Engineer: What surface of the target does this binder cover?

Analyst: The target is ecarpholin S, a basic phospholipase A2 homolog from Echis carinatus. The nanobody covers a hydrophobic pocket beside its N-terminal helix, a glycine-rich loop, and a C-terminal stretch rich in aromatics and lysines. All structures and binding effects here are computed, not measured.

Engineer: I number each chain sequentially, without an antibody scheme.

The target is: SVVELGKMIIQETGKSPFPSYTSYGCFCGGGERGPPLDATDRCCLAHSCCYDTLPDCSPKTDRYKYKRENGEIICENSTSCKKRICECDKAVAVCLRKNLNTYNKKYTYYPNFWCKGDIEKC

The starting binder is: QLQLVESGGGLVQPGGSLRLSCEASGFTYNLLVMGWYRQAPGKQRELVAFIARDGEAQYADSVKGRFTISRDNAKNTVYLQMNSLRPEDTAIYYCAKLALRSWFSSDDNYEYWGKGTPVTVSS

Modelled complex:
């Protein structure tokens, strides 16, 4: 759920998901139209695409458990929606961490009105 | 409920300046991003500038270097300083609270608009 996603983001990046990521660029916090503005925004596009592979799951509300071993996020749920959601959330948290060096404050509150590209394809 | 009231519009010659003000009142709990739209007759609305609560501001290319947006959070007021005005800046200017995306809520995605203040740039 958004609870575990937010916790992962804090633990990986040191940034609070609100305000740093929940409205960032064209795709962080959700969004359909690009283009993605930078590498951080591309992480969020990839995350949305990951959730799109899970049409029968409820990623925003379904709670799951995970642990850390040597700093690595371990998604130990079964092959159910919980494990697949956890892997999507792990991927974005790691991706955001890798791209902290190019995080741009001017994109933190990017308005949908300026995201005028075509609907992005996964 | 949120009310947005614009002022400062008027008639000005090319090259002139105007300062627009927007005072927010009523239900002002979620003014994270405020902005200015404009719309000329027969044209689509254009977002010309926005400013976040922390002061970070962004501009459309058509107004960069000529317009400056600012805000006073204590007064719930947003300003647009418009310099070097051109006839193509003629429009009704609307103050707005912009919608934000969120992983946590879908209920706060509505934009709110003022009634607008007309600006005419003409000889």
């Amino acid at each position: 759920s958004v609870v575990e996603l937010g916790k992962m983001i804090i633990q990986e990046t040191g940034k609070s998901p609100f305000p740093s990521y929940t409205s960032y660029g064209c795709f962080c916090g959700g969004g359909e139209r690009g283009p993605p503005l930078d590498a951080t925004d591309r992480c969020c596009l990839a995350h949305s695409c990951c959730y799109d592979t899970l049409p029968d799951c409820s990623p925003k509300t379904d709670r799951y458990k995970y642990k850390r071993e040597n700093g690595e996020i371990i998604c130990e749920n079964s092959t159910s929606c919980k494990k697949r959601i956890c892997e999507c959330d792990k991927a974005v948290a790691v991706c955001l961490r890798k791209n902290l060096n190019t995080y741009n404050k001017k994109y933190t509150y990017y308005p949908n009105f300026w995201c005028k590209g075509d609907i992005e394809k996964c | 409920q949120l009310q947005l009231v614009e002022s400062g519009g008027g008639l000005v010659q090319p090259g002139g300046s105007l300062r627009l003000s927007c005072e927010a009142s009523g239900f002002t709990y979620n003014l994270l991003v405020m902005g200015w739209y404009r719309q000329a007759p027969g044209k689509q609305r254009e977002l010309v500038a926005f400013i976040a609560r922390d002061g970070e501001a962004q501009y459309a290319d058509s107004v960069k270097g000529r317009f400056t947006i600012s805000r006073d959070n204590a007064k719930n007021t947003v300003y647009l300083q418009m310099n070097s005005l051109r006839p193509e800046d003629t429009a009704i200017y609307y103050c707005a609270k912009l919608a934000l995306r969120s992983w946590f809520s879908s209920d706060d995605n509505y934009e709110y608009w003022g009634k607008g203040t007309p600006v005419t740039v003409s000889s």

With R101K, does the binder become less sticky?

Analyst: No, it is predicted to become stickier, and this design becomes the reference, our best so far. In CDR3, lysine gives up arginine's side-chain hydrogen bonds to the target backbone at Ser23, Cys28 and Gly30, keeping those at Gly25 and Tyr110. The backbones of binder Ala99 and Lys101 now bond to target Asn112, so the smaller cation may let CDR3 settle better.

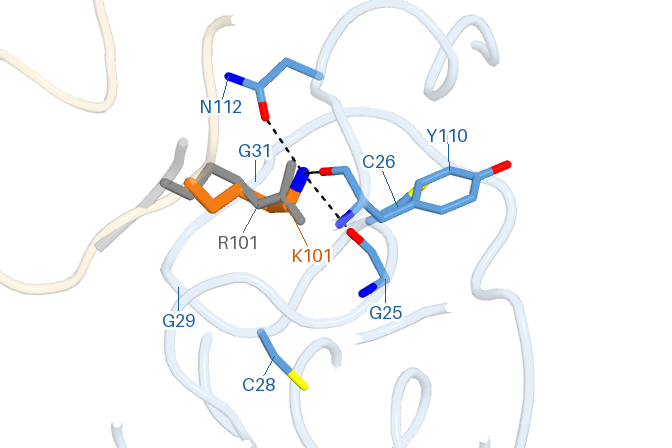
R101K, with the old side chain gray, the new one orange, and target residues including Gly25, Tyr110 and Asn112 blue. Only one of the repeated predictions is pictured each time, with dashes for its possible hydrogen bonds; the text counts only contacts that most of the models share.

Engineer: Is L100H+S102Q a stronger binder than the reference?

Analyst: No, probably weaker, by prediction. In CDR3, His100 trades leucine's packing against target Ser23 and Tyr109 for a hydrogen bond to Ser23, while Gln102 keeps the backbone bond to target Gly29. Lost packing may matter, but neither edit is isolated.

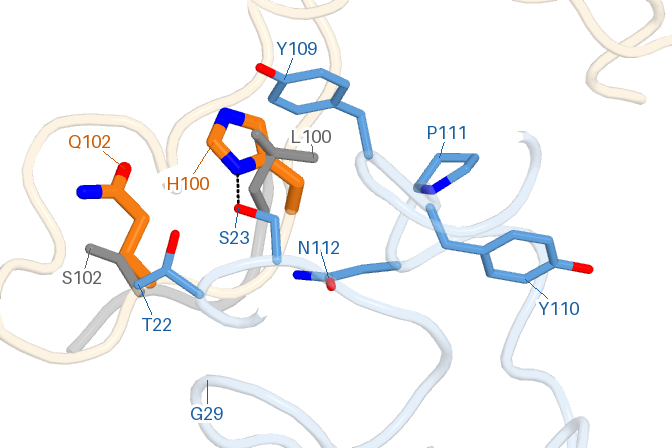
L100H+S102Q near target Ser23, Gly29 and Tyr109.

Engineer: If we make Q58F, do we lose affinity?

Analyst: Yes, predicted affinity falls sharply. Gln58 in CDR2 hydrogen-bonds to the backbone of target Lys106 and rests against Lys106 and Trp114. Phenylalanine cannot form that bond, though this design has no reliable pose to inspect.

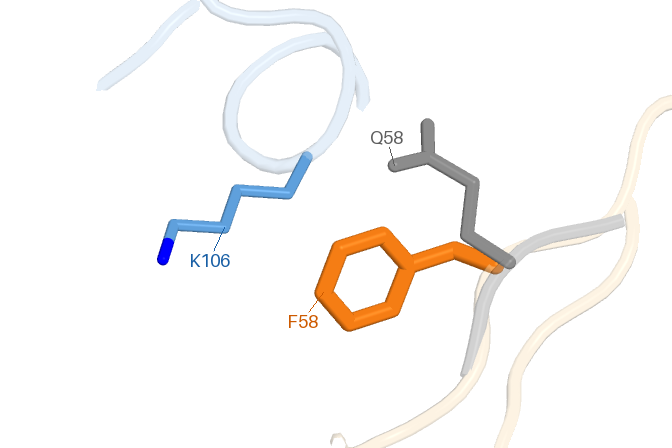
Q58F near target Lys106, with the earlier binder overlaid on the new pose.

Engineer: Give me a call on Y59I: keep, cut, or indifferent?

Analyst: Indifferent; modelled binding is flat, so the reference stays. Either side chain at this CDR2 position only grazes target Trp114.

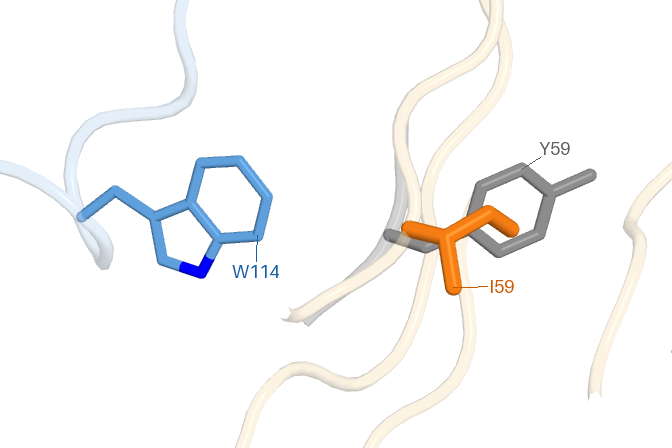
Y59I beside target Trp114.

Engineer: Does S102H make the binder less sticky?

Analyst: Yes, less sticky in the prediction. Binder Ser102 bonds backbone to backbone with target Gly29, whereas histidine only brushes Thr22 and Gly29. The ring may displace the loop, and new bonds to target Lys106 and Trp114 apparently don't compensate.

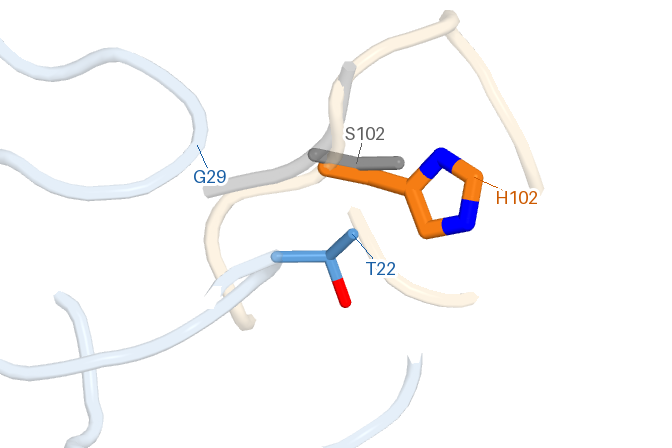
S102H near target Thr22 and Gly29.

Engineer: Does Q58W bind more strongly than the reference?

Analyst: No, it is predicted to be far weaker, and no dependable pose emerges. Like phenylalanine, tryptophan replaces the amide that bonds to target Lys106, suggesting that this spot tolerates bulky rings poorly.

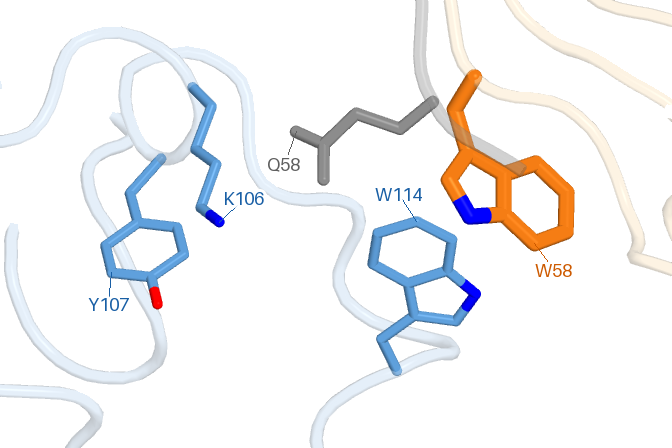
Q58W among target Lys106, Tyr107 and Trp114.

Engineer: Do we lose affinity with V33I?

Analyst: Yes, computed affinity falls steeply. Val33 in CDR1 sits against target Tyr109. There may be no room for an extra carbon, but without a trustworthy pose that remains a guess.

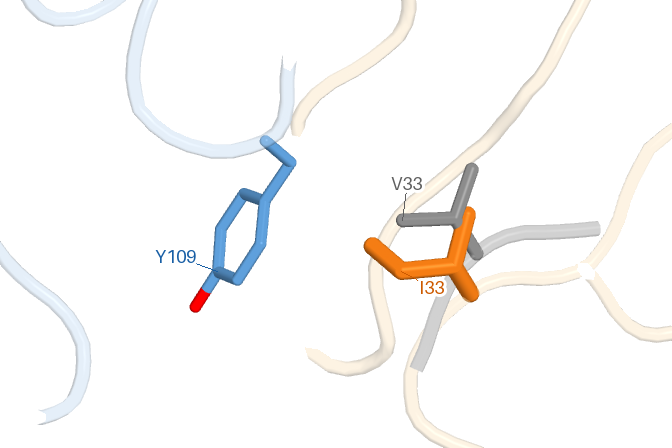
V33I beside target Tyr109.

Engineer: What's your call on E56F?

Analyst: Keep; predicted binding improves, making this the reference. Glu56 in CDR2 hardly reaches target Lys106, while phenylalanine lies against Lys105, Lys106 and Tyr109. Lysine's long hydrocarbon stem can support a ring, which may explain why an aromatic beats an acid here. Binder Phe50 and Asp54 also gain contact with target Tyr109.

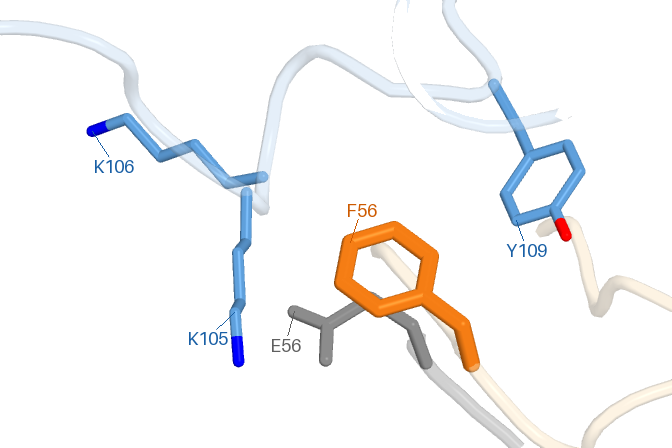
E56F near target Lys105, Lys106 and Tyr109.

Engineer: Is the binder less sticky with Q58N+K101R?

Analyst: No, about equally sticky as modelled, so the reference stands. Binder Asn58 bonds to the backbone of target Lys106, and Arg101 recovers its broader network along the glycine-rich loop. Binder Asp107 gains a salt bridge to target Lys60, but binder Leu32 and Val33 leave target Tyr109. Gains and losses may cancel.

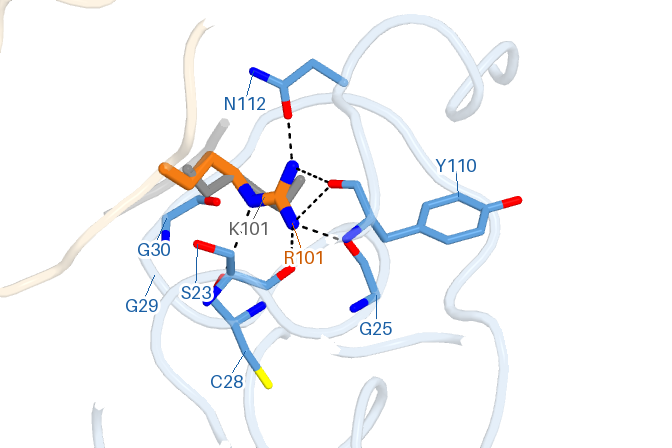
K101R among target Ser23, Gly25, Cys28 and Gly30.

Engineer: Is F56W stronger than the reference?

Analyst: No, weaker by prediction. Tryptophan still touches target Lys105 and Lys106 but loses Tyr109, so the larger ring seems to fit this patch less well.

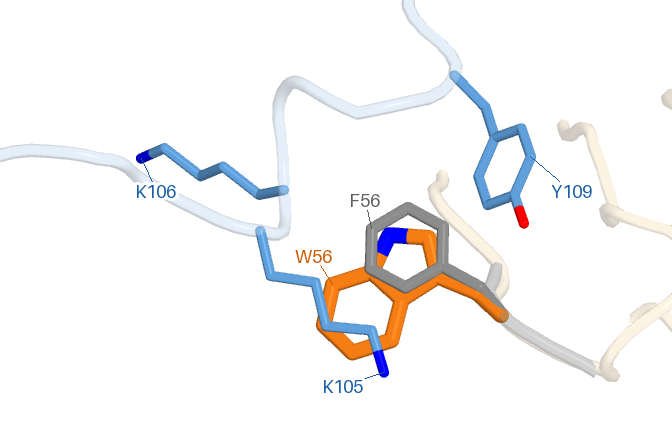
F56W near target Lys105, Lys106 and Tyr109.

Engineer: Does D54I cost us affinity?

Analyst: Yes, expected affinity falls. Asp54 in CDR2 both touches target Tyr109 and hydrogen-bonds to it. Isoleucine keeps only the packing, suggesting that the polar bond matters.

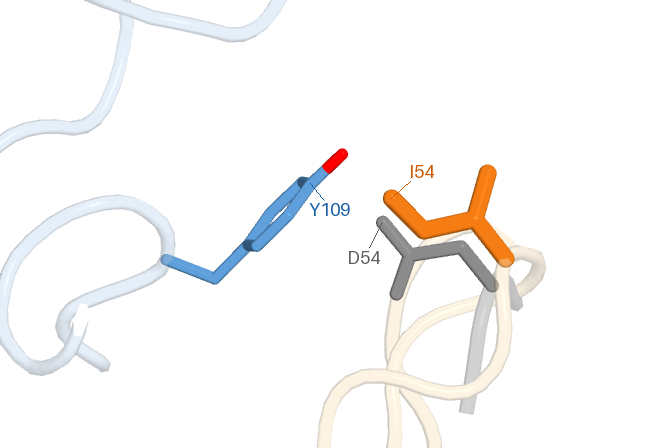
D54I beside target Tyr109.

Engineer: And D54S: keep, cut, or indifferent?

Analyst: Cut; modelled binding worsens. Serine is polar but scarcely meets target Tyr109, and is probably too short to replace aspartate's bond.

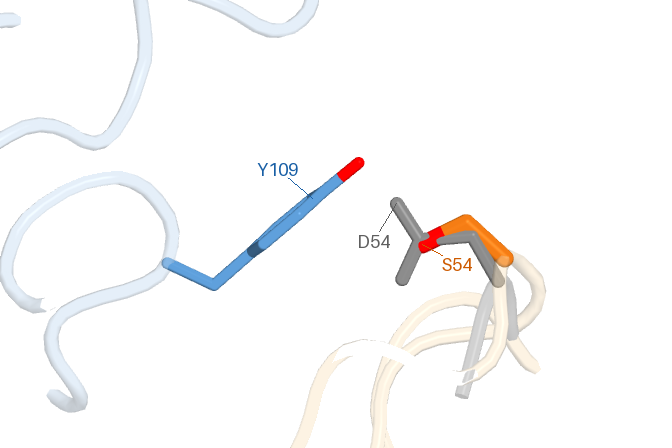
D54S beside target Tyr109.

Engineer: With L32I+K101Q, does stickiness drop?

Analyst: Yes, the predicted drop is large. In CDR1, Ile32 holds target Phe18 but loses Tyr109. Binder Gln101 lacks lysine's bonds to target Gly25, Tyr110 and Asn112. Backbone carbonyls suit a cation, so removing the charge plausibly hurts, although either edit could be responsible.

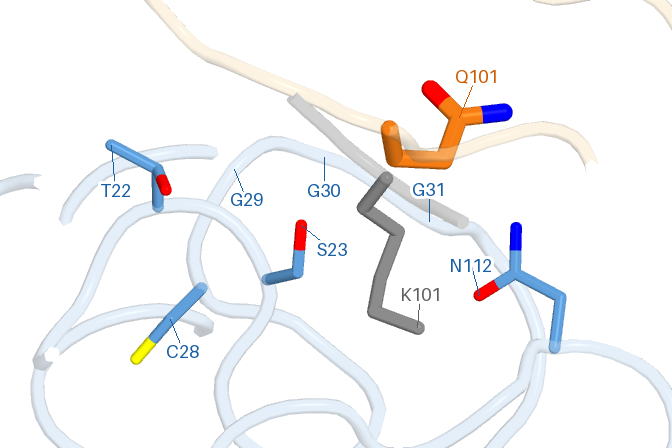
K101Q near target Ser23, Gly30 and Asn112.

Engineer: Is Y59V+S102N a stronger binder than the reference?

Analyst: Yes, slightly stronger in the prediction, and both edits carry forward. Binder Val59 still only skims target Trp114, and Asn102 retains the backbone bond to target Gly29. Binder Trp103 switches its backbone bond from target Thr22 to Gly29. That adjustment may help, but neither edit earns the credit alone.

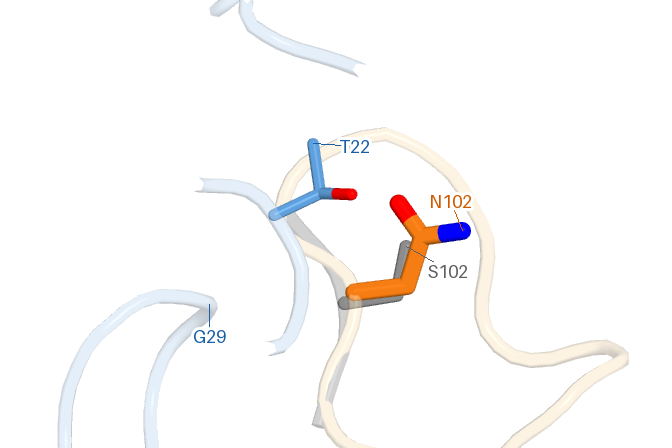
S102N near target Thr22 and Gly29.

Engineer: If we make F50S+W103F, do we lose affinity?

Analyst: Yes, computed affinity falls a long way. In CDR2, Ser50 keeps target Trp114 but loses Tyr109 and Pro111, and binder Asp54 also lets go of that tyrosine. In the pocket, binder Phe103 still meets target Leu5 and Ile9 but misses Tyr21, Cys28 and Cys44. Both edits shrink hydrophobic contact, and their effects can't be separated.

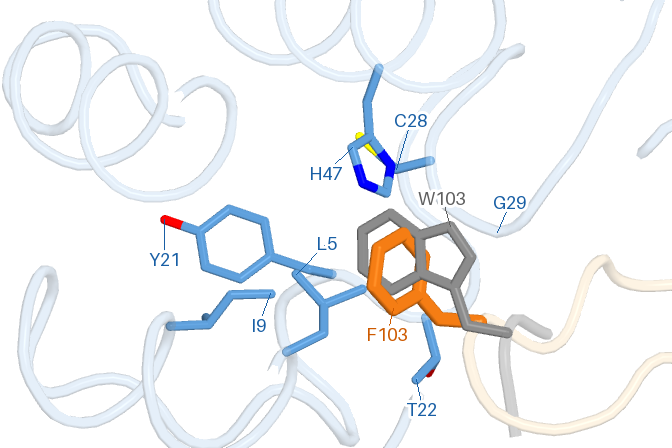
W103F among target Leu5, Ile9, Tyr21 and Cys28.

Engineer: What's the call on F56Y+K101N?

Analyst: Cut; predicted binding worsens. Binder Tyr56 keeps target Tyr109 but leaves Lys105 and Lys106. The short, neutral Asn101 bonds to the target backbone at Cys26 instead of Gly25 and Tyr110. Either change could account for the decline.

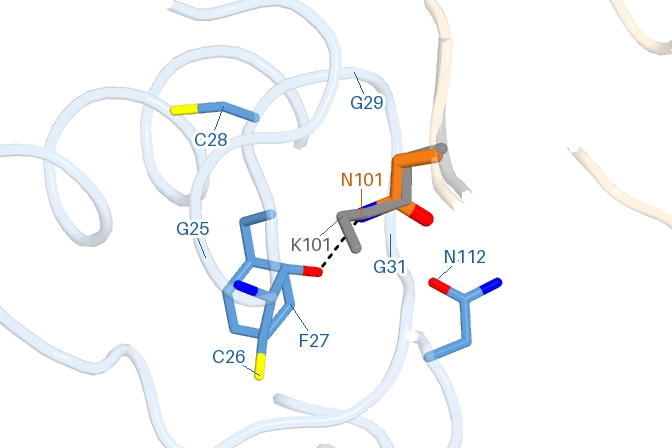
K101N near target Gly25, Cys26 and Asn112.

Engineer: Which design is best overall?

Analyst: The one carrying E56F+Y59V+R101K+S102N. It is predicted to bind far better than the start, with moderate confidence in the modelled interface.

Its sequence is: QLQLVESGGGLVQPGGSLRLSCEASGFTYNLLVMGWYRQAPGKQRELVAFIARDGFAQVADSVKGRFTISRDNAKNTVYLQMNSLRPEDTAIYYCAKLALKNWFSSDDNYEYWGKGTPVTVSS

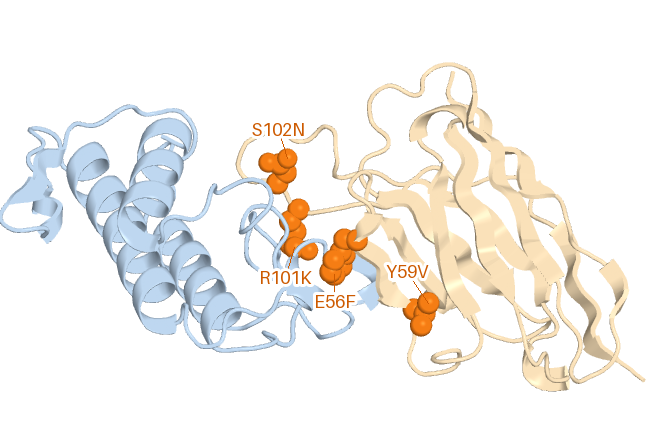
The whole final complex, with the target pale blue, the binder pale orange, and side chains that differ from the start as orange spheres.

Engineer: So what does this target want from a binder?

Analyst: The predictions favor surrounding target Tyr109 with snug hydrophobic side chains, namely binder Leu32, Val33, Phe50 and Leu100, plus a hydrogen bond from Asp54. Phenylalanine at binder position 56 links that tyrosine to the nearby lysines, and an amide at 58 suits the target backbone. In CDR3, they favor lysine at 101 against the glycine-rich loop, a small polar residue at 102 that preserves the backbone bond, and tryptophan at 103 filling the pocket. Binder position 59 appears tolerant.

They disfavor aromatics at binder position 58, isoleucine at 33, isoleucine or serine at 54, tryptophan at 56 and histidine at 102. Neutralizing 101 or shrinking 50 and 103 also looks unfavorable, though that evidence comes only from paired edits.